# Designing a minibinder for acyl-CoA thioesterase

The target is acyl-CoA thioesterase: MRAAAEVARRCAEAMYGRDRVALDLGMEIAEIAPGRARIRMRITGTMVNGHGLAHGGYLFLLADSAFAYACNSHDRVTVAAAAEVIFVAPAYEGDVLEALATERTRFGRGGVYDVTVRRADGAVIAEFRGTSRSRDEPVLGNEDLEDRPPGERAPTDRAPADQARRDQARRARRD

The starting binder is: MSKEQIEFMENMLREPYKNGKAGTKGFRKFAFKLFLARNGIDAFEISEKEFEERMKNSKDFKKAFKKLLEKFKKEQ

Predicted complex (target, then binder):
């Protein structure tokens, strides 16, 4: 139980570190657990049409992001195979939206996830269903898991070199 | 906001930092959300205009941001 919760948090951290979309749009992961992700985002002026109405593409993207974090929470690289959205109500500039993704079932390499997008006042903005497909590839490297020793190894990490990804991130950051 | 959620917010910044994103506006905004949370303010409960104005003008945030980057640098 604790191991699965820790794996889910580590997967979200690793994915977020590479997720320019989430960072640049101001998405905040408010909750992450096995098969579950809650993400908050404000609708900004760059996301609306001339009437202040959020473009449906941003509502879809928010839901899709919550789906992605939820389905990757089991430490298997997982991608969308299909997705459907129903736009229930409009969202406007300034609205704070919350997407809650919940796993419904997994079967073989597949999974089904539902996402509800709500405004802060509780109104449902969109309902989304994603079907996922997992690969035989971990989200976390062995190093990510080995940096969390039961009693010893995390405090003195001397992380292996991740050559291509490491060089941009690693200028004097080893502690 | 709980201490655990604040720590999770800080952890979420470590991976973008490692990936060279500390100079981006998105990173700075997230760090300001963390600063606000540490001061008892949920960034999503203030307007976008107030958020931007506070972020630009807060000397305390500028200090906290520098300390955050120094902390992450030492952890590398």
């Amino acid at each position: 139980m604790r191991a699965a919760a820790e794996v889910a948090r580590r997967c979200a951290e690793a994915m977020y570190g590479r997720d320019r979309v989430a960072l640049d749009l101001g998405m905040e992961i408010a909750e992450i657990a096995p098969g579950r992700a809650r993400i908050r985002m404000r609708i900004t002026g760059t996301m609306v049409n001339g009437h202040g109405l959020a473009h449906g593409g941003y509502l879809f993207l928010l839901a899709d992001s919550a789906f992605a974090y939820a389905c990757n929470s089991h430490d298997r690289v997982t991608v969308a195979a299909a997705a459907e959205v129903i736009f229930v109500a409009p969202a406007y500039e300034g609205d704070v939206l919350e997407a809650l993704a919940t796993e419904r079932t997994r079967f073989g390499r597949g999974g089904v996830y539902d996402v509800t997008v709500r405004r802060a006042d509780g109104a449902v903005i969109a309902e989304f269903r994603g079907t996922s497909r997992s690969r035989d590839e971990p989200v976390l490297g062995n190093e990510d898991l080995e940096d969390r020793p039961p009693g010893e190894r995390a405090p003195t990490d001397r992380a292996p070199a991740d050559q291509a990804r490491r060089d941009q991130a690693r200028r004097a950051r080893r502690d | 906001m709980s201490k655990e959620q604040i720590e999770f917010m800080e952890n979420m910044l470590r991976e973008p930092y490692k990936n060279g994103k500390a100079g981006t506006k998105g990173f700075r905004k997230f760090a300001f959300k963390l600063f606000l949370a540490r001061n008892g303010i949920d960034a999503f409960e203030i307007s976008e205009k107030e958020f931007e104005e506070r972020m630009k003008n807060s000397k305390d945030f500028k200090k906290a941001f520098k300390k955050l980057l120094e902390k992450f640098k030492k952890e590398q």

Every structure and outcome here is computed, and none comes from a binding measurement.

## The binder's second helix

Problem: What does K29R, in helix 2, do to the starting design?

Solution: Predicted affinity is higher, and this becomes the current lead. Neither side chain holds a lasting contact with the target, so the benefit seems indirect. The binder shifts, and its N11 gains a hydrogen bond to target E13. Binder E48 leaves target T44 and the like-charged E93 to form a salt bridge with target R42.

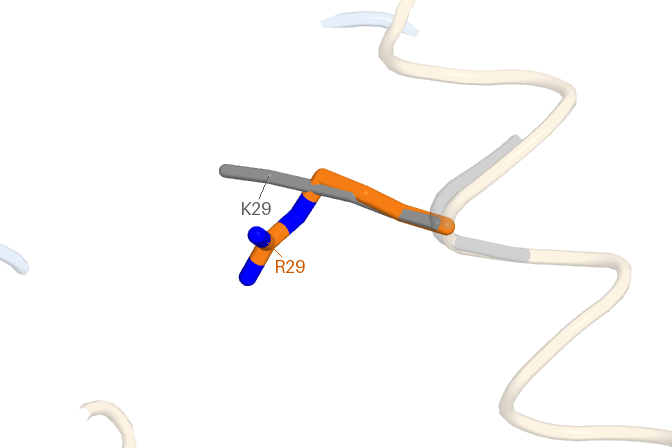
K29R, with the old side chain gray and the new one orange; target residues, blue in close-ups, are too distant to appear. Dashes in these pictures mark polar contacts in a single prediction; the text follows the consensus of the predictions, so the two can differ.

Problem: How does G26V+K33L, in the same helix, fare?

Solution: Predicted binding is far weaker, so the pair is dropped. Binder G26 only grazes target L23, while K33 donates a hydrogen bond to the backbone of target G26, which leucine's side chain cannot do. The variant cannot be placed reliably, and either change could be responsible.

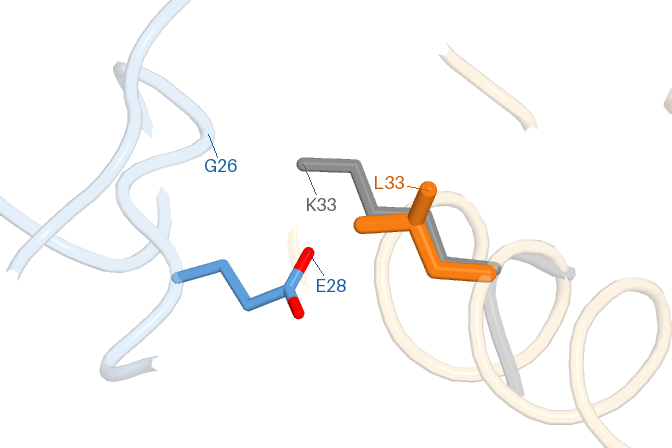
K33L near target G26 and E28, with the variant overlaid on the earlier pose.

## Helix 1 and the loops

Problem: What follows from M9Y+N11K+F44H, spanning helix 1 and a loop?

Solution: The trio is expected to reduce affinity greatly and is discarded. Binder F44 lies against target E28, R40, M41, R42 and V96, with a backbone hydrogen bond to R42. In the variant's different pose, the smaller, more polar histidine keeps only packing against R42. Binder position 11 swaps its hydrogen bond to target E13 for contact with R9, and position 9 stays peripheral.

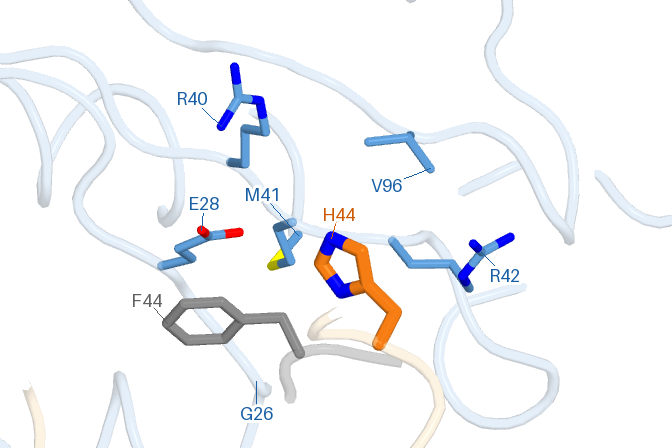
F44H among target E28, R40, M41, R42 and V96, with the old binder overlaid on the new pose.

Problem: What about larger side chains in both helices and a loop, with P16I+F30Y+A43F?

Solution: Predicted affinity is essentially unchanged, and the current lead stays. Binder positions 16 and 30 keep target Y16 and reach L23, while F43 adds packing and a backbone hydrogen bond to target R42. Losses may offset this, as binder M12 leaves target A12 and binder K21 leaves target L23.

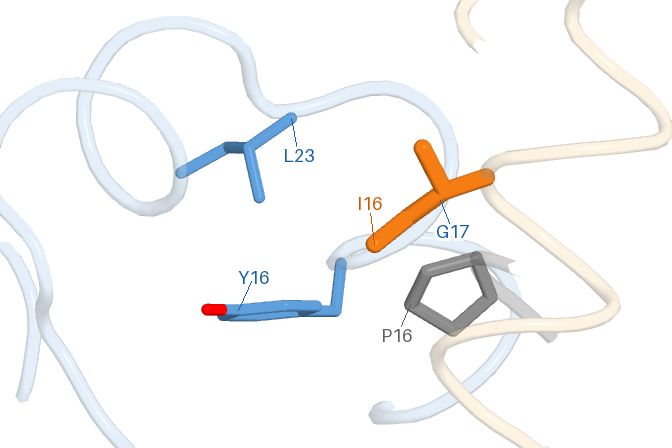
P16I beside target Y16, G17 and L23.

Problem: What does M12N do alone, in helix 1?

Solution: It is predicted to destabilize the complex severely, so the current lead stands. Methionine's long nonpolar side chain spans target A12, E13, Y16 and I29. Short, polar asparagine reaches only Y16, probably leaving this patch less well filled.

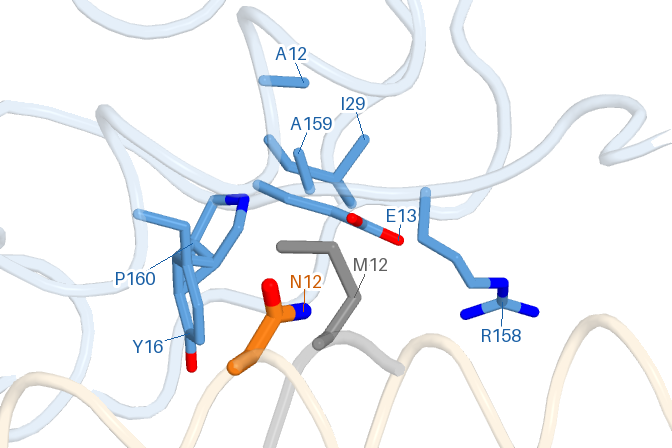
M12N with target residues including A12, E13, Y16 and I29.

Problem: And M12N+K21L+K67E, which also alters the following loop and helix 4?

Solution: Predicted binding is stronger, and all three changes carry forward. Binder N12 still touches only target Y16, so comparison with the previous step credits the other two changes jointly. The likelier contributor is K21L, which removes a positive charge near target R20 and sets a nonpolar side chain against target L23. Binder position 67 has no persistent contact either way. The gain comes despite binder E48 losing its salt bridge.

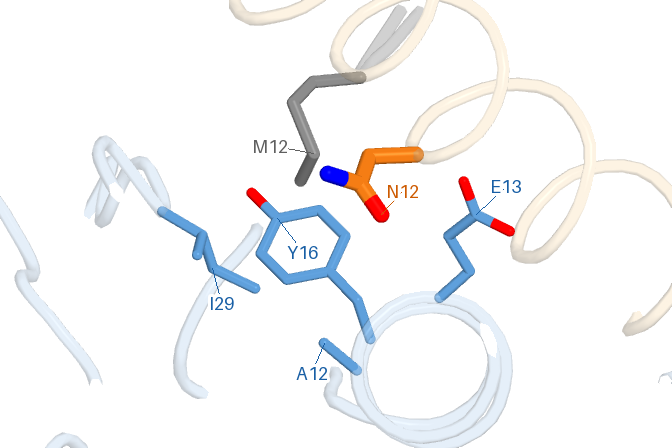
M12N beside target A12, E13, Y16 and I29.

## The face of helix 2

Problem: What happens with F30V, in helix 2?

Solution: Predicted affinity is much lower, and the change is set aside. Phenylalanine rests on target Y16, whereas valine meets L23 instead, so lost aromatic packing may matter in this setting. Binder D42 also comes close to the like-charged target E28.

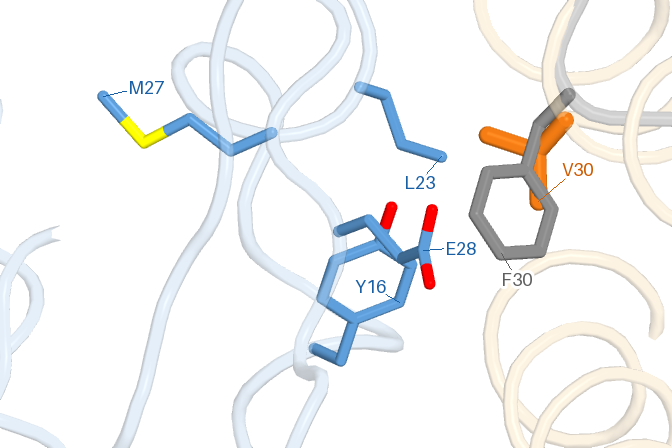
F30V with target Y16, L23, M27 and E28.

Problem: How does K33Q, one turn along, compare?

Solution: It is expected to enhance affinity and joins the current lead. Lysine's hydrogen bond to the backbone of target G26 gives way to one between glutamine and target E28. A neutral side chain that still forms hydrogen bonds appears to suit this spot.

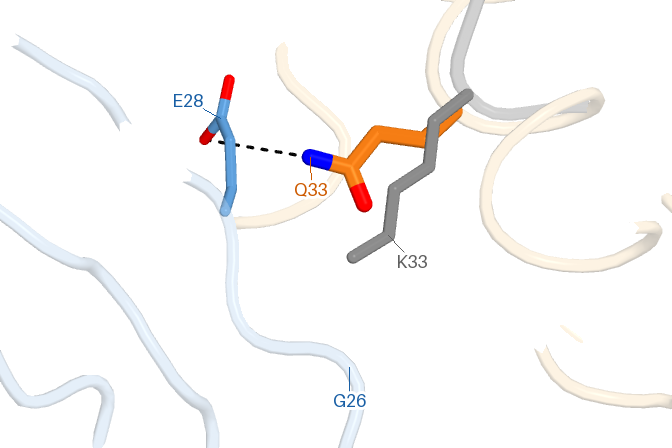
K33Q beside target G26 and E28.

## Early helix 1 and the loop before helix 3

Problem: What is the effect of Q5V+F8H, early in helix 1?

Solution: Predicted binding is much weaker, and neither change is kept. Binder Q5 hydrogen-bonds to the backbone of target I29, and F8 nestles against target E13, I29 and I32. Valine lacks glutamine's amide, and histidine is a more polar partner for two isoleucines. Both could hurt, but no dependable pose emerges to show how.

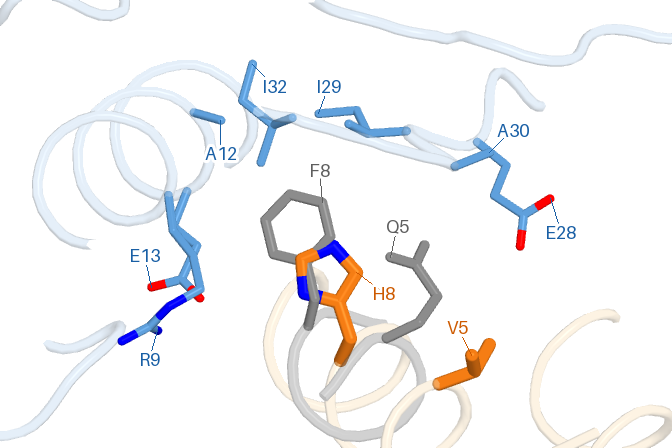
Q5V+F8H with target residues including R9, E13, I29 and I32.

Problem: Does the loop change S47Y make a difference?

Solution: It is expected to reduce affinity sharply and is rejected. Serine merely brushes target R42, and the variant's placement is uncertain, so contacts do not explain this. Tyrosine may be too bulky for the loop.

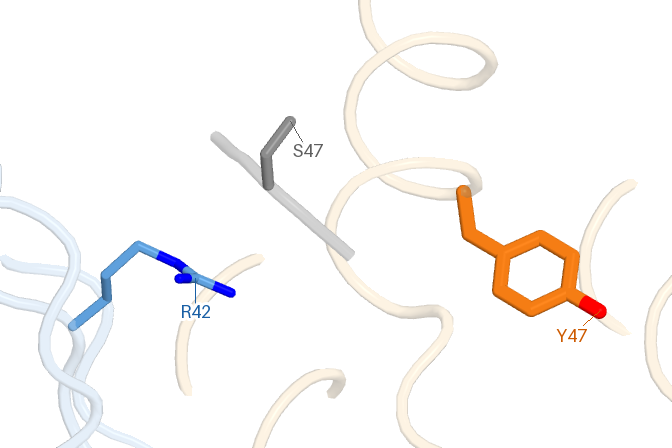
S47Y near target R42, with the variant overlaid on the earlier pose.

Problem: What if both regions change, with F8Y+F44L+I46F?

Solution: Predicted affinity is far lower, leaving the current lead in place. No trustworthy pose results. Tyrosine adds a hydroxyl to the ring facing target I29 and I32, while leucine removes the ring lying across target R40, M41 and R42. I46F might disturb that position's backbone hydrogen bond to target R42. These effects cannot be separated.

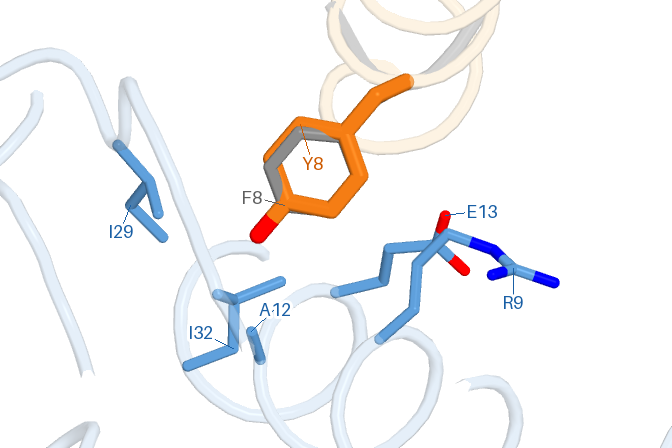
F8Y near target R9, A12, E13, I29 and I32, with the variant overlaid on the earlier pose.

## The aromatic positions and their surroundings

Problem: How does F30V behave now that helix 2 carries Q33?

Solution: It is predicted to destabilize the complex and is not adopted. Valine again trades target Y16 for L23. The binder shifts, its P16 loses target L23, and its D42 again approaches target E28.

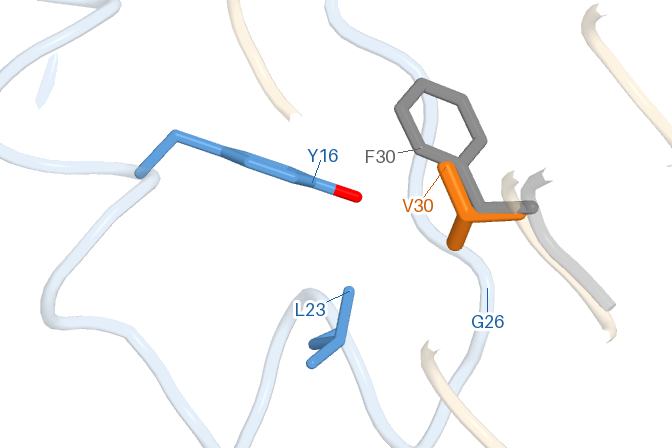
F30V with target Y16, L23 and G26, with the old binder overlaid on the new pose.

Problem: What comes of F8L+E48D, in helices 1 and 3?

Solution: Predicted binding is far weaker, so both are dropped. The variant has no reliable placement. Binder E48 only skims target R42 and T44, so the likelier cause is losing F8's broad ring against target I29 and I32, though this step does not isolate it.

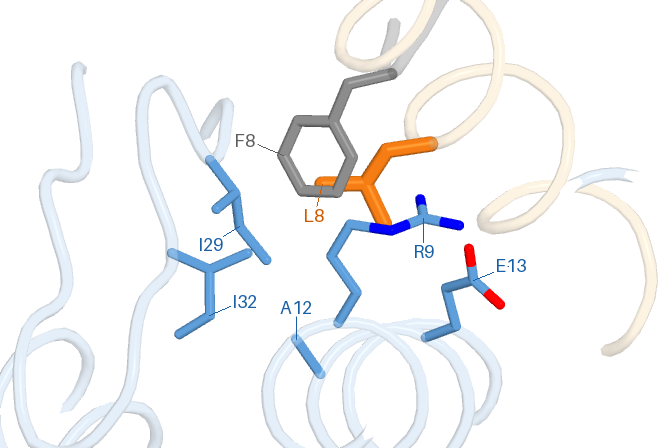
F8L among target R9, A12, E13, I29 and I32.

Problem: What does P16A+F30V do across helices 1 and 2?

Solution: The pair is predicted to stabilize the complex and enters the current lead. Binder A16 keeps only target G17, and V30 meets target L23. Binder L21 gains target R18, while Q33 moves its hydrogen bond from target E28 to the G26 backbone.

F30V alone lowers predicted affinity in this same design, so P16A makes the difference, and a ring on target Y16 is evidently dispensable. Replacing proline may relax helix 1 and let the surface settle around valine.

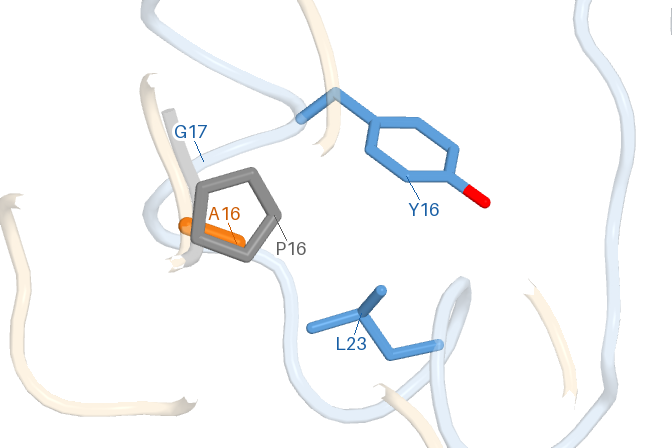
P16A beside target Y16, G17 and L23.

Problem: How does N11Y+F44W, in helix 1 and the loop before helix 3, fare?

Solution: Predicted affinity is lower, and the current lead stays. Tyrosine touches target E13 and R148 but lacks asparagine's hydrogen bond to E13. Tryptophan keeps most of phenylalanine's contacts and hydrogen-bonds to target E28, yet the pose shifts and binder D42 loses its salt bridge with target R40. The lost polar interactions may outweigh the gains.

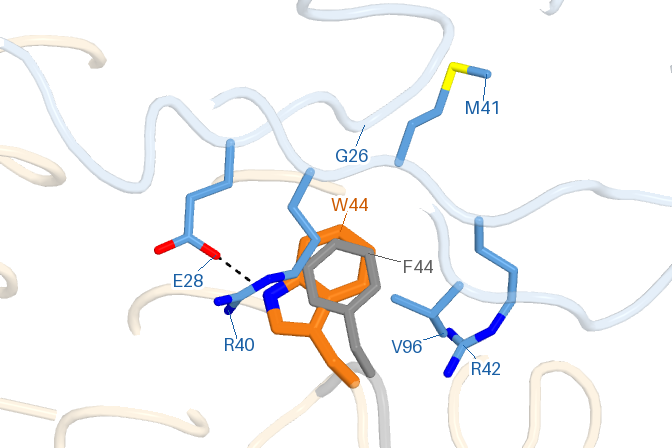
F44W among target G26, E28, R40, M41, R42 and V96.

## The whole interface

The best design overall carries M12N+P16A+K21L+K29R+F30V+K33Q+K67E. Its predicted affinity is far higher than the starting binder's, and its interface is modelled with confidence.

Its sequence is: MSKEQIEFMENNLREAYKNGLAGTKGFRRVAFQLFLARNGIDAFEISEKEFEERMKNSKDFKKAFKELLEKFKKEQ

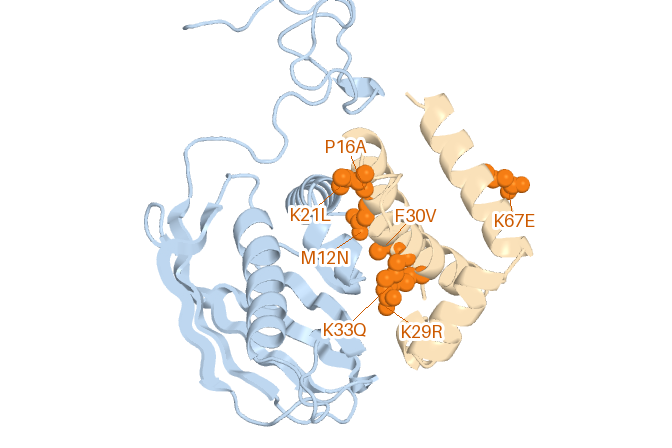
The final complex, with the target pale blue, the binder pale orange and side chains that differ from the start as orange spheres.

The predictions favor two phenylalanine anchors: binder F8 against target I29 and I32, and binder F44 across target E28, R40, M41, R42 and V96. Every variant replacing either has weaker predicted binding, although each also carries other changes.

Around them, the favored design uses amides at binder positions 5, 19 and 33 to hydrogen-bond to the target backbone. Binder N11 pairs with target E13, D42 with target R40, and the backbone at 44 and 46 with target R42. Near target R20 and L23, the predictions lean toward a nonpolar residue over lysine at binder position 21.

They disfavor tyrosine at binder position 47 and the pair G26V+K33L. They also discourage shrinking M12 or F30 in isolation: M12N is favored only alongside K21L+K67E, and F30V only alongside P16A.